# A nanobody against a Roseobacteraceae monooxygenase

A glutamate in one of the target's strands offered a binder several kinds of grip: a charged tip, a short aliphatic stem and a stretch of backbone. The target was an antibiotic biosynthesis monooxygenase from Roseobacteraceae, and the binder was a nanobody. Every structure and binding effect described here was predicted by computation rather than measured.

Target sequence: MAVLVIAELKTAYERRDTLLEFVQTLAAHSRAEPGCLSYRPMLDVDQAGTIVIVEKWQSAAALEAHGQTAHMADFKAELGGVEVSIETFDIANPS

Starting nanobody: QVQLVESGGGLVQAGGSLRLSCAASRRILSRYAVAWFRQAPGKEREFVAKIGGFSGRTTYGDSVKGRFTISRDNAEYLVYLQMDSLKPEDTAVYYCAAGIFASTSTSPESYDYWGQGTQVTVSS

In silico complex, binder last:
Amino acid sequence: MAVLVIAELKTAYERRDTLLEFVQTLAAHSRAEPGCLSYRPMLDVDQAGTIVIVEKWQSAAALEAHGQTAHMADFKAELGGVEVSIETFDIANPS
Amino acid sequence: QVQLVESGGGLVQAGGSLRLSCAASRRILSRYAVAWFRQAPGKEREFVAKIGGFSGRTTYGDSVKGRFTISRDNAEYLVYLQMDSLKPEDTAVYYCAAGIFASTSTSPESYDYWGQGTQVTVSS
């Protein structure tokens, strides 16, 4: 079973562009990981301080390994003052 | 304020059943995955089961799969661990935990909030 991840990162609008730089760095590293099927940061058009990341991972094991990476640790260190919400869903693997 | 309080531990004979409860705030249950971990004397803390917040997605450790069931009652702000077919090897302190990254990880480092633990003892 593949895993869909929806992460919301809410911050003050003044800090959004700085956070986005960290998210873009995270995304570049995450796309190179084994089992990363997609990693898509998005801006919420109606909530100016909100970044949404939609991720697809080949398996729960790939997602677990992602959580252990140095780039995730580096990113987590930058989340002070950011409200984070993360949900995961089992999905069928794309063909 | 975020608190997790376990209850329901005790002594049970091998082959028996026990249900643990974790009382958690509305804020925890609406946003975070909640998990059970256990620690036997002299051993590392072991992942047992987790349940996602909104999604309700469940994950189980290999040693308990098929015997334990995690569930949640959002109206009562409770997460349950139903433990069936208990073995002496299940003897441990059981901890309820929650975290921002808990939905994506079974590693203890991904869990920000921990209860004080409840003892489960399975006699042979």

Numbering runs sequentially along each chain, not by an antibody scheme. The glutamate was the target's Glu87, in a strand running from Glu83 to Asp90. The nanobody's CDR1 and CDR2 met this strand, while CDR3 spanned the strand, the loop residue Leu79 and helical residues from Leu63 to Lys76. Each mutant was built on the running best and compared with it. Replaced residues always belong to the binder.

## T104M

Thr104, in CDR3, rested against the target's Leu63. With T104M, binding would probably be improved, and the replacement was carried forward.

Met104 reached both Leu63 and the target's Ile86, although the binder's Thr106 lost a hydrogen bond to Glu64. A long, flexible, nonpolar side chain probably suited the hydrophobic surface between helix and strand.

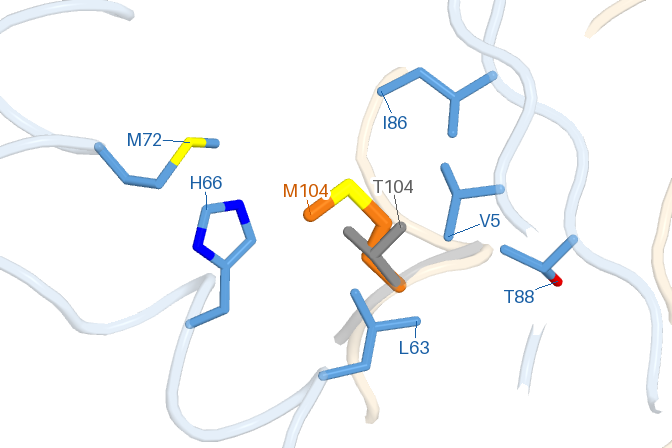
T104M near target residues Leu63, Met72 and Ile86, with the old side chain gray, the new one orange and the target's residues blue. Only one of the repeated predictions is pictured each time, with dashes for its possible hydrogen bonds; the text follows the consensus of the predictions, so the two can differ.

## G52W and T106I

Gly52, in CDR2, had no steady contact with the target, while the backbone of Thr106, in CDR3, hydrogen-bonded to its Glu64. Predicted affinity fell far below the running best, and both replacements were dropped.

The mutant could not be placed reliably on the target. Putting tryptophan where there had been no side chain may have strained this version of the binder, but the pair did not separate the two effects.

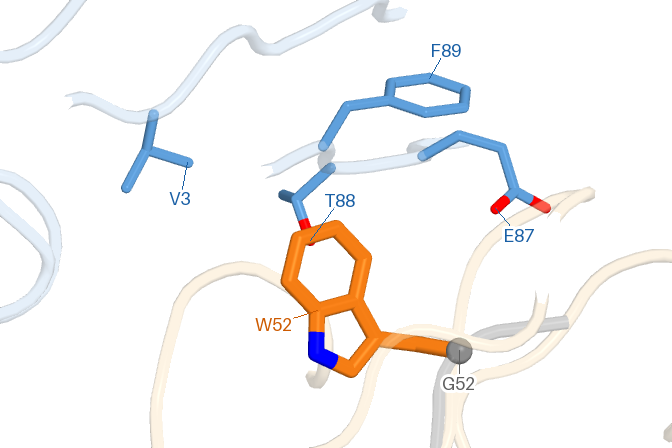
G52W laid onto the earlier design's pose, near target residues Glu87, Thr88 and Phe89.

## G52W

Here Gly52, with no lasting target contact, was replaced alone. G52W was predicted to disfavor binding strongly and was not kept.

Again no dependable binding pose emerged. Tryptophan was thus enough to cause the loss in this sequence background, perhaps because the surrounding loops could not accommodate its ring.

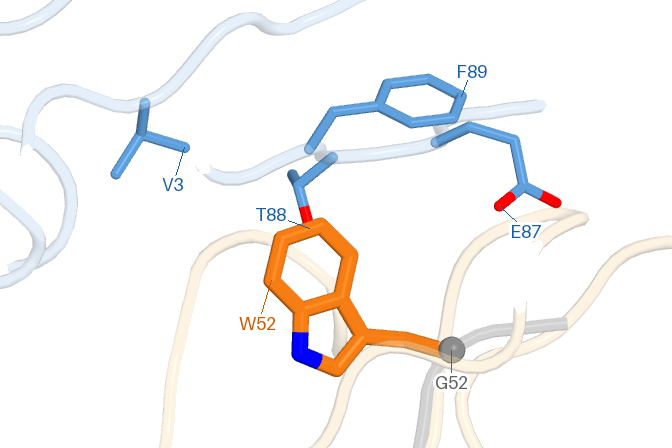
G52W superimposed on the earlier design's pose, with target residues Val3, Glu87, Thr88 and Phe89.

## S110L

Ser110, in CDR3, made no persistent contact with the target. The S110L mutant's affinity was estimated to be close to that of the running best, which stayed in place.

Leu110 lay against the target's Gly67. The binder's Glu109 gained a hydrogen bond to Gln68, and its Asp112 a salt bridge to Lys76. These added contacts did not explain the flat result.

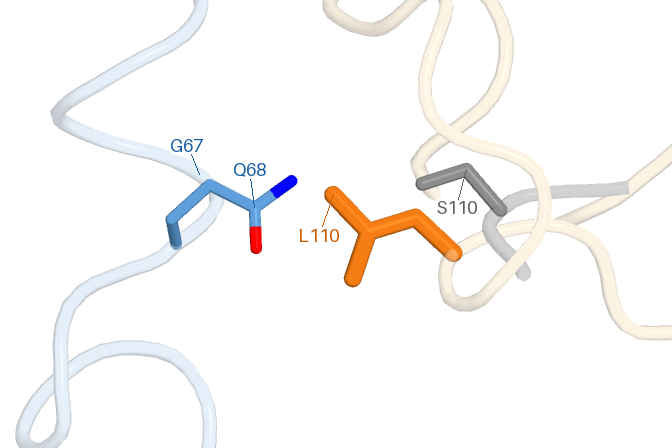
S110L beside target residues Gly67 and Gln68.

## F101Q, S103V and S107T

All three positions lay in CDR3. Phe101 nestled against the target's Met72, Lys76 and Ile86, Ser103 hydrogen-bonded to Ile86 and Thr88, and Ser107 to Glu64. With these replacements, binding would probably be severely compromised, so none was kept.

The modelled complex was too uncertain to read. Exchanging an aromatic ring for a polar amide on a greasy surface was a plausible cause, though both serines changed too.

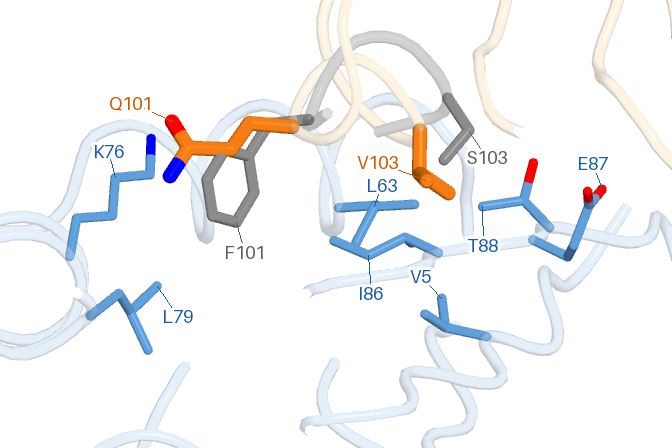
F101Q and S103V laid onto the earlier design's pose, near target residues Lys76, Leu79, Ile86 and Thr88.

## F54L, I100M and F101E

Phe54, in CDR2, leaned on the target's Glu87 and bonded to it through the backbone. In CDR3, Ile100 touched Val84, and Phe101 covered Met72, Lys76 and Ile86. Computed affinity was greatly diminished, and the running best stood.

No trustworthy pose was found. Burying a carboxylate at position 101 would be costly, which made F101E the leading suspect, although it was not isolated.

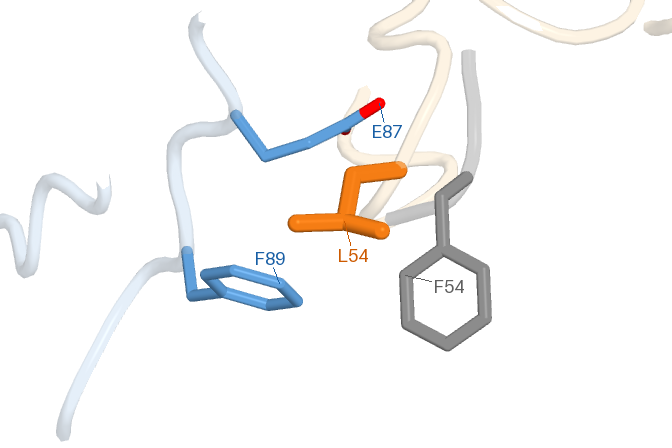
F54L placed on the earlier design's pose, beside target residues Glu87 and Phe89.

## R31N, G53S and S110L

Arg31, in CDR1, formed a salt bridge with the target's Glu83. Gly53, in CDR2, only grazed Glu87, and Ser110 had no regular partner. Together the replacements were predicted to favor binding, and all three entered the running best.

Asn31 brushed the strand, Ser53 hydrogen-bonded to Glu87, and Leu110 covered Gly67 and Gln68. The binder's Met104 reached Met72, while its Glu109 bonded to Gln68 and its Asp112 paired with Lys76. Since S110L alone had been neutral, the gain probably needed one or both of the other replacements, with the new serine hydroxyl a plausible contributor.

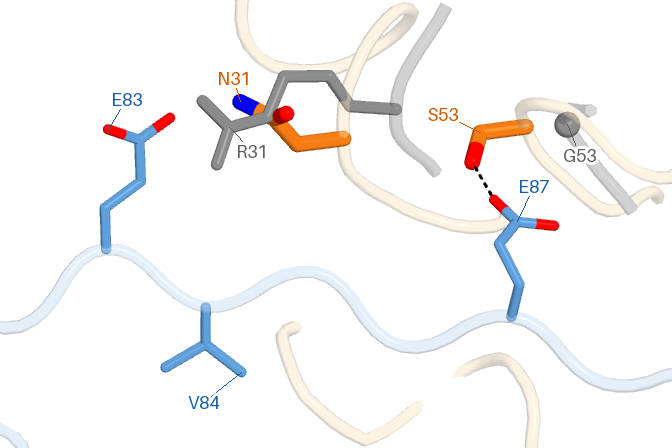
R31N and G53S near target residues Glu83, Val84 and Glu87.

## F54K and S103A

Phe54 contacted the target's Glu87 through packing and a backbone hydrogen bond, and Ser103 bonded to the backbone of Ile86. The mutant's estimated affinity was higher than that of the running best, and both replacements were adopted.

Lys54 preserved the Glu87 contacts and added a hydrogen bond to Ser85. Ala103 sat against Ile86, while the binder's Ser55 lost its bond to the Thr88 backbone. Lysine may have suited the acidic strand, and alanine the nonpolar Ile86, but their shares were unresolved.

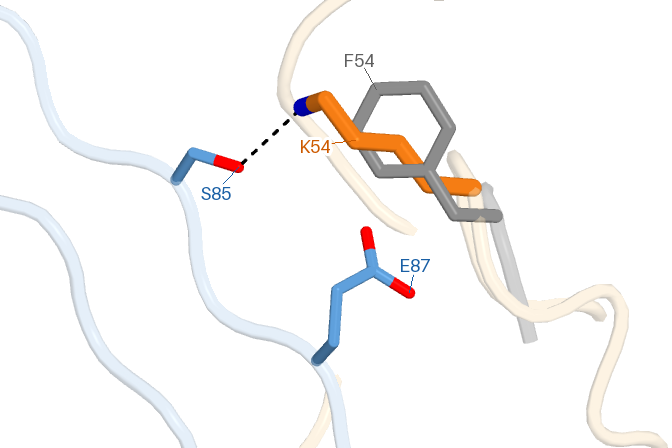
F54K beside target residues Ser85 and Glu87.

## N31R, M104S and T106E

Asn31 touched the target's Glu83, Met104 spanned Leu63, Met72 and Ile86, and the Thr106 backbone bonded to Glu64. If these replacements were made, binding would probably be much weaker, and they were discarded.

Arg31 restored the Glu83 salt bridge and Glu106 kept the backbone bond, but Ser104 reached only Leu63. Lost hydrophobic coverage was a likely cost, possibly compounded by a new negative charge near Glu64.

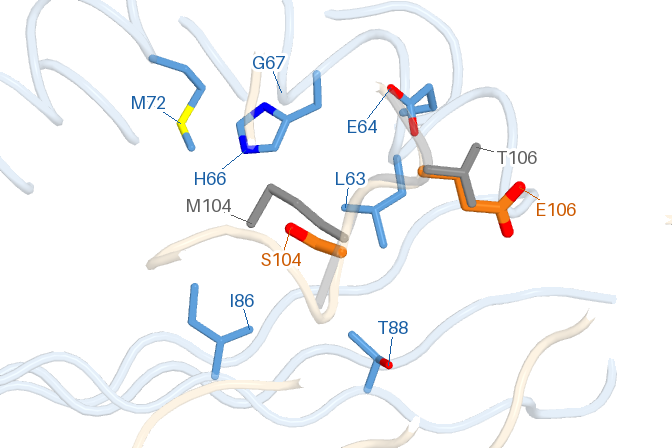
M104S and T106E among target residues Leu63, Glu64, Met72 and Ile86.

## T106I

Thr106 held the target's Glu64 through a backbone hydrogen bond. With T106I, predicted affinity stayed about level, and the running best was unchanged.

Ile106 made the same bond, although the binder's Glu109 stopped packing against Gln68. A main-chain contact can survive a change of side chain, which probably explained the tolerance.

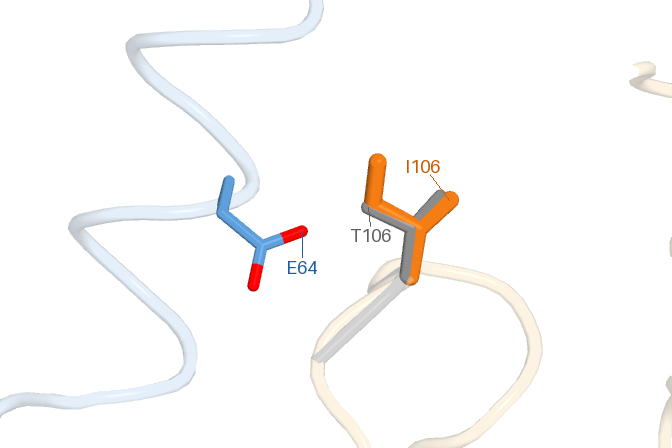
T106I next to target residue Glu64.

## S53R and A103P

Ser53 hydrogen-bonded to the target's Glu87, and Ala103 touched Ile86. The pair was predicted to disfavor binding heavily and was set aside.

Arg53 formed a salt bridge with Glu87 and a bond to Ser85, and Pro103 still touched Ile86. However, the binder's Lys54 lost Ser85 and its Glu109 lost Gln68. Arginine may have displaced its neighbor, or proline may have constrained CDR3 unfavorably.

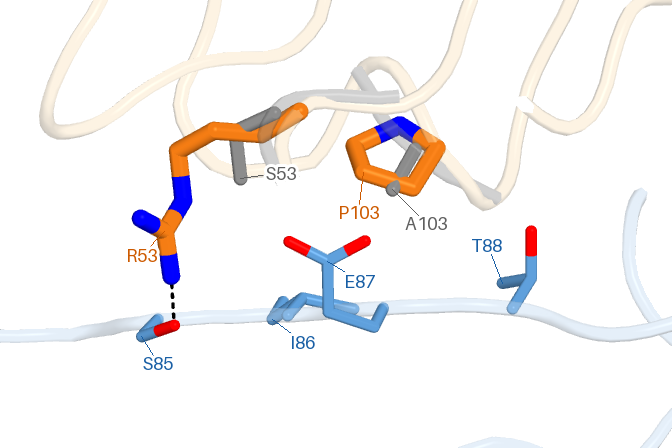
S53R and A103P along target residues Ser85, Ile86, Glu87 and Thr88.

## G52S, M104S and S105L

Gly52 skimmed the target's Glu87, Met104 lay across Leu63, Met72 and Ile86, and Ser105, in CDR3, hydrogen-bonded to Glu64. The mutant's affinity was estimated to be far lower than that of the running best, so it went no further.

Its position on the target was unresolved. Shortening Met104 had again accompanied a large loss, though a leucine beside the charged Glu64 could also have contributed.

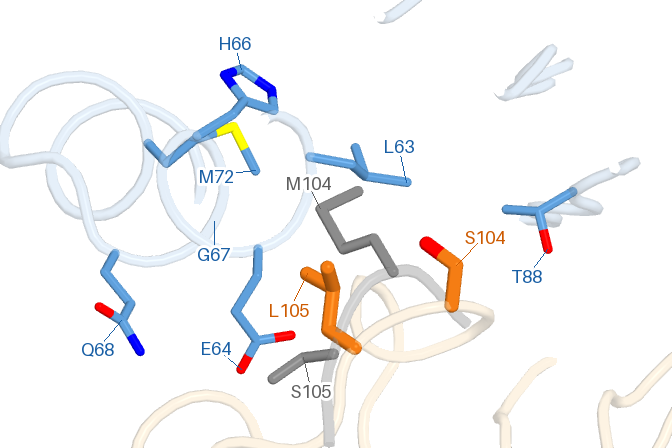
M104S and S105L near target residues Leu63, Glu64, His66 and Met72.

## R57N and F101W

Arg57, in CDR2, lay along the target's Thr88 and Phe89 and formed a salt bridge with Asp90. Phe101 contacted Met72, Lys76, Leu79 and Ile86. With both replaced, binding would probably suffer badly, and neither replacement was retained.

Asn57 hardly reached Thr88 or Asp90. Trp101 added Val84, but the binder's Met104 lost Met72 and its Glu109 lost Gln68. Either the missing salt bridge or crowding by the larger ring could have been responsible.

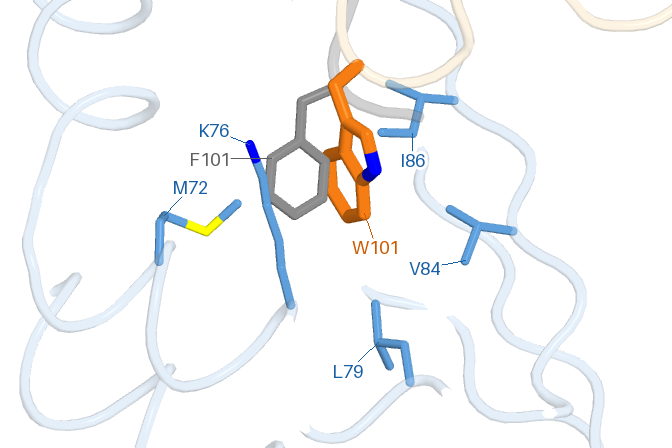
F101W among target residues Met72, Lys76, Leu79, Val84 and Ile86.

## G52W, I100M and S105G

Gly52 was in faint contact with the target's Glu87, Ile100 touched Lys76 and Val84, and Ser105 bonded to Glu64. Predicted affinity improved, and this mutant became the running best.

Trp52 lay against Glu87 and hydrogen-bonded to Thr88, while Met100 extended to Leu79. Gly105 gave up its Glu64 bond, but the binder's Ser107 backbone and Leu110 engaged that residue, and Met104 reached His66. Contacts with Ser85 and Phe89 were lost.

Tryptophan at position 52 had previously been very damaging in the predictions. The intervening replacements, or its two companions here, presumably let the loops settle around it.

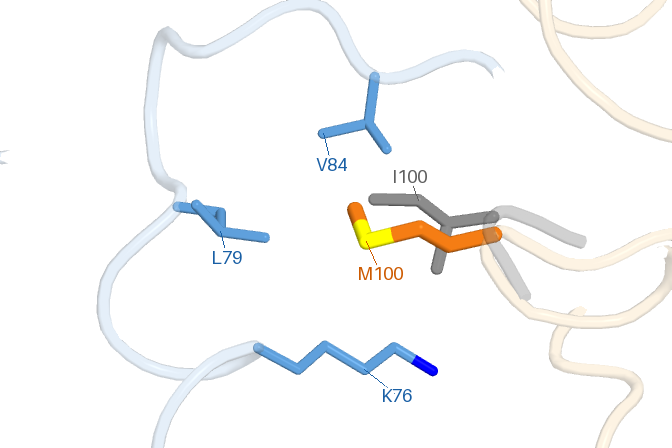
I100M near target residues Lys76, Leu79 and Val84.

## N31R, W52S and S53G

Asn31 touched the target's Glu83, Trp52 engaged Glu87 and Thr88, and Ser53 bonded to Glu87. These replacements were predicted to disfavor binding and were not carried forward.

Arg31 regained its salt bridge, Ser52 bonded to Glu87, and the binder's Lys54 paired with the target's Glu8. However, Gly53 scarcely met Glu87, Arg57 lost a bond to Thr88, and Met104 lost Ile86. The new charge pairs apparently could not offset a looser fit along the strand.

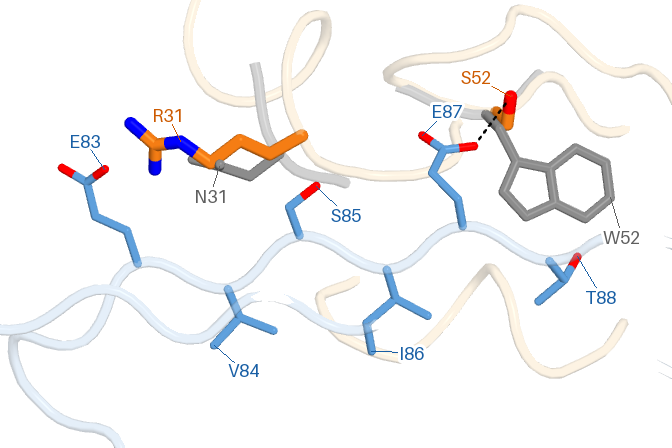
N31R and W52S along the target strand from Glu83 to Thr88.

## S53Y, K54R and S55R

Ser53, Lys54 and Ser55 all hydrogen-bonded to the target's Glu87, the latter two using their backbones. Estimated affinity was much lower than that of the running best, and the mutant was rejected.

Arg55 made a salt bridge with Glu87, but Tyr53 and Arg54 had no stable contacts, and the binder's Trp52 and Asn31 lost theirs. The added bulk probably pushed CDR2 away from the strand.

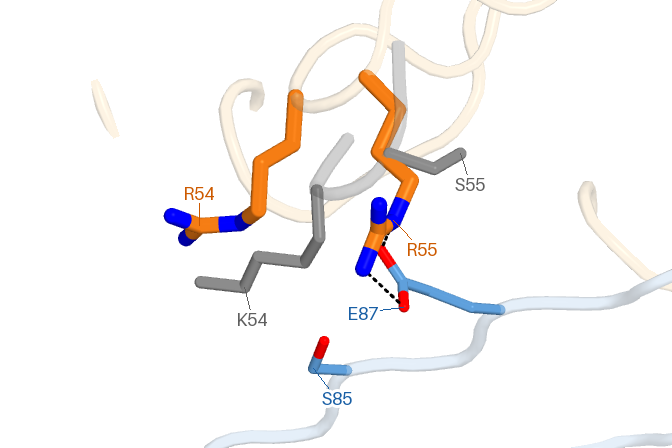
K54R and S55R near target residues Ser85 and Glu87.

## N31I

Asn31 rested on the target's Glu83. With N31I, binding would probably be weakened, so asparagine stayed.

Ile31 also touched Glu83, and the binder's Lys54 gained bonds to Glu8 and Ser85. The contacts did not account for the decline, though a nonpolar group might be a poor neighbor for a carboxylate.

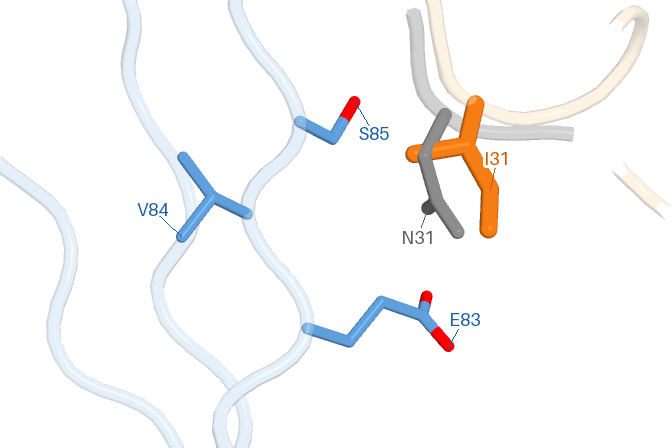
N31I beside target residues Glu83, Val84 and Ser85.

## D112N

Asp112, in CDR3, formed a salt bridge with the target's Lys76. Modelled affinity dropped sharply with D112N, and aspartate was kept.

Asn112 made only glancing contact with Lys76. The binder's Met100 also lost that lysine, and Met104 exchanged His66 for Gly67. Because asparagine is nearly the same size as aspartate, the missing charge was the likely cause.

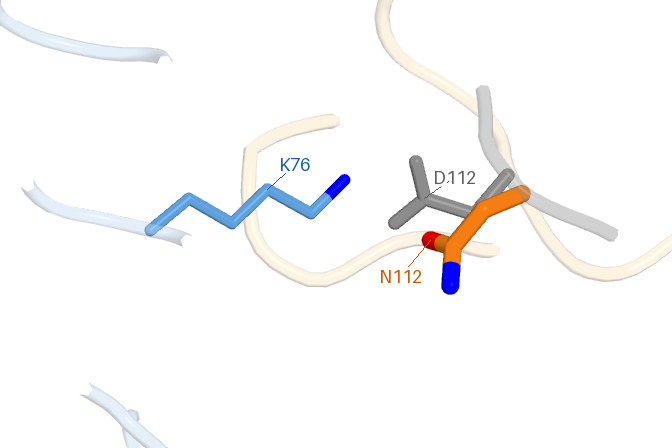
D112N next to target residue Lys76.

## S55K and M104V

Ser55 bonded to the target's Glu87 through side chain and backbone, while Met104 covered Leu63, His66, Met72 and Ile86. The pair was predicted to disfavor binding strongly, leaving the running best as it was.

Lys55 hardly met Glu87, and Val104 reached only Leu63. The binder's Lys54 came near the like-charged target residue Lys10, Trp52 lost its Thr88 bond, and Arg57 lost its Asp90 salt bridge. Both loops appeared to fit less well, so neither replacement could be singled out.

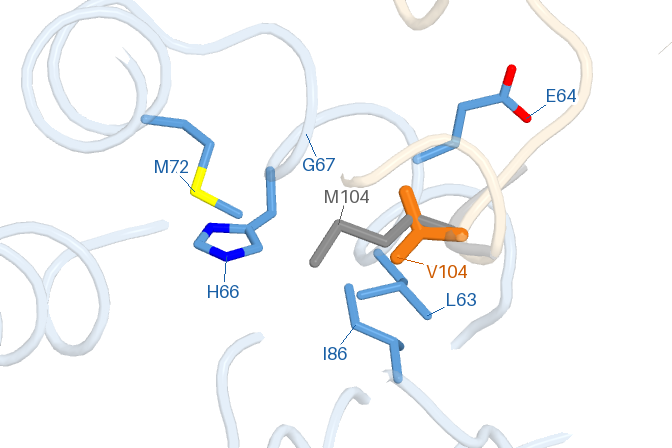
M104V among target residues Leu63, His66, Met72 and Ile86.

## The best design and the target's preferences

The best design overall came from the G52W, I100M and S105G mutant, and also carried T104M, R31N, G53S, S110L, F54K and S103A. Its predicted binding was far better than that of the starting nanobody, with a confidently modelled interface.

Final nanobody: QVQLVESGGGLVQAGGSLRLSCAASRRILSNYAVAWFRQAPGKEREFVAKIWSKSGRTTYGDSVKGRFTISRDNAEYLVYLQMDSLKPEDTAVYYCAAGMFAAMGTSPELYDYWGQGTQVTVSS

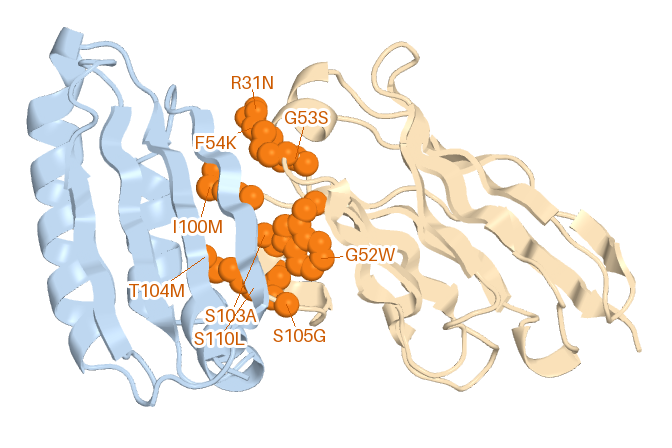
The whole final complex, with the target pale blue, the binder pale orange and the side chains that differ from the start as orange spheres.

The predictions favored nonpolar coverage between the target's helices and strand. Binder position 104 did best with a long methionine reaching Leu63, His66, Met72 and Ile86, flanked by Met100, Phe101 and a small Ala103. Mutants that shortened Met104 or replaced Phe101 all fared much worse, though each carried other replacements too. At the edge of this patch, they favored a negative charge at position 112 opposite the target's Lys76. Glu64 was held by the backbones of binder residues 106 and 107, and position 106 accepted threonine or isoleucine.

Along the strand, the predictions favored small hydrogen-bonding serines at binder positions 53 and 55 around the target's Glu87, with Lys54 between them and Arg57 paired with Asp90. Asparagine was preferred to isoleucine at position 31, and Trp52 fitted only in the later sequence background. They argued against bulky side chains at 53 and 55, against neutralizing Asp112, and against trading close fit for an extra salt bridge to Glu83 or Glu87.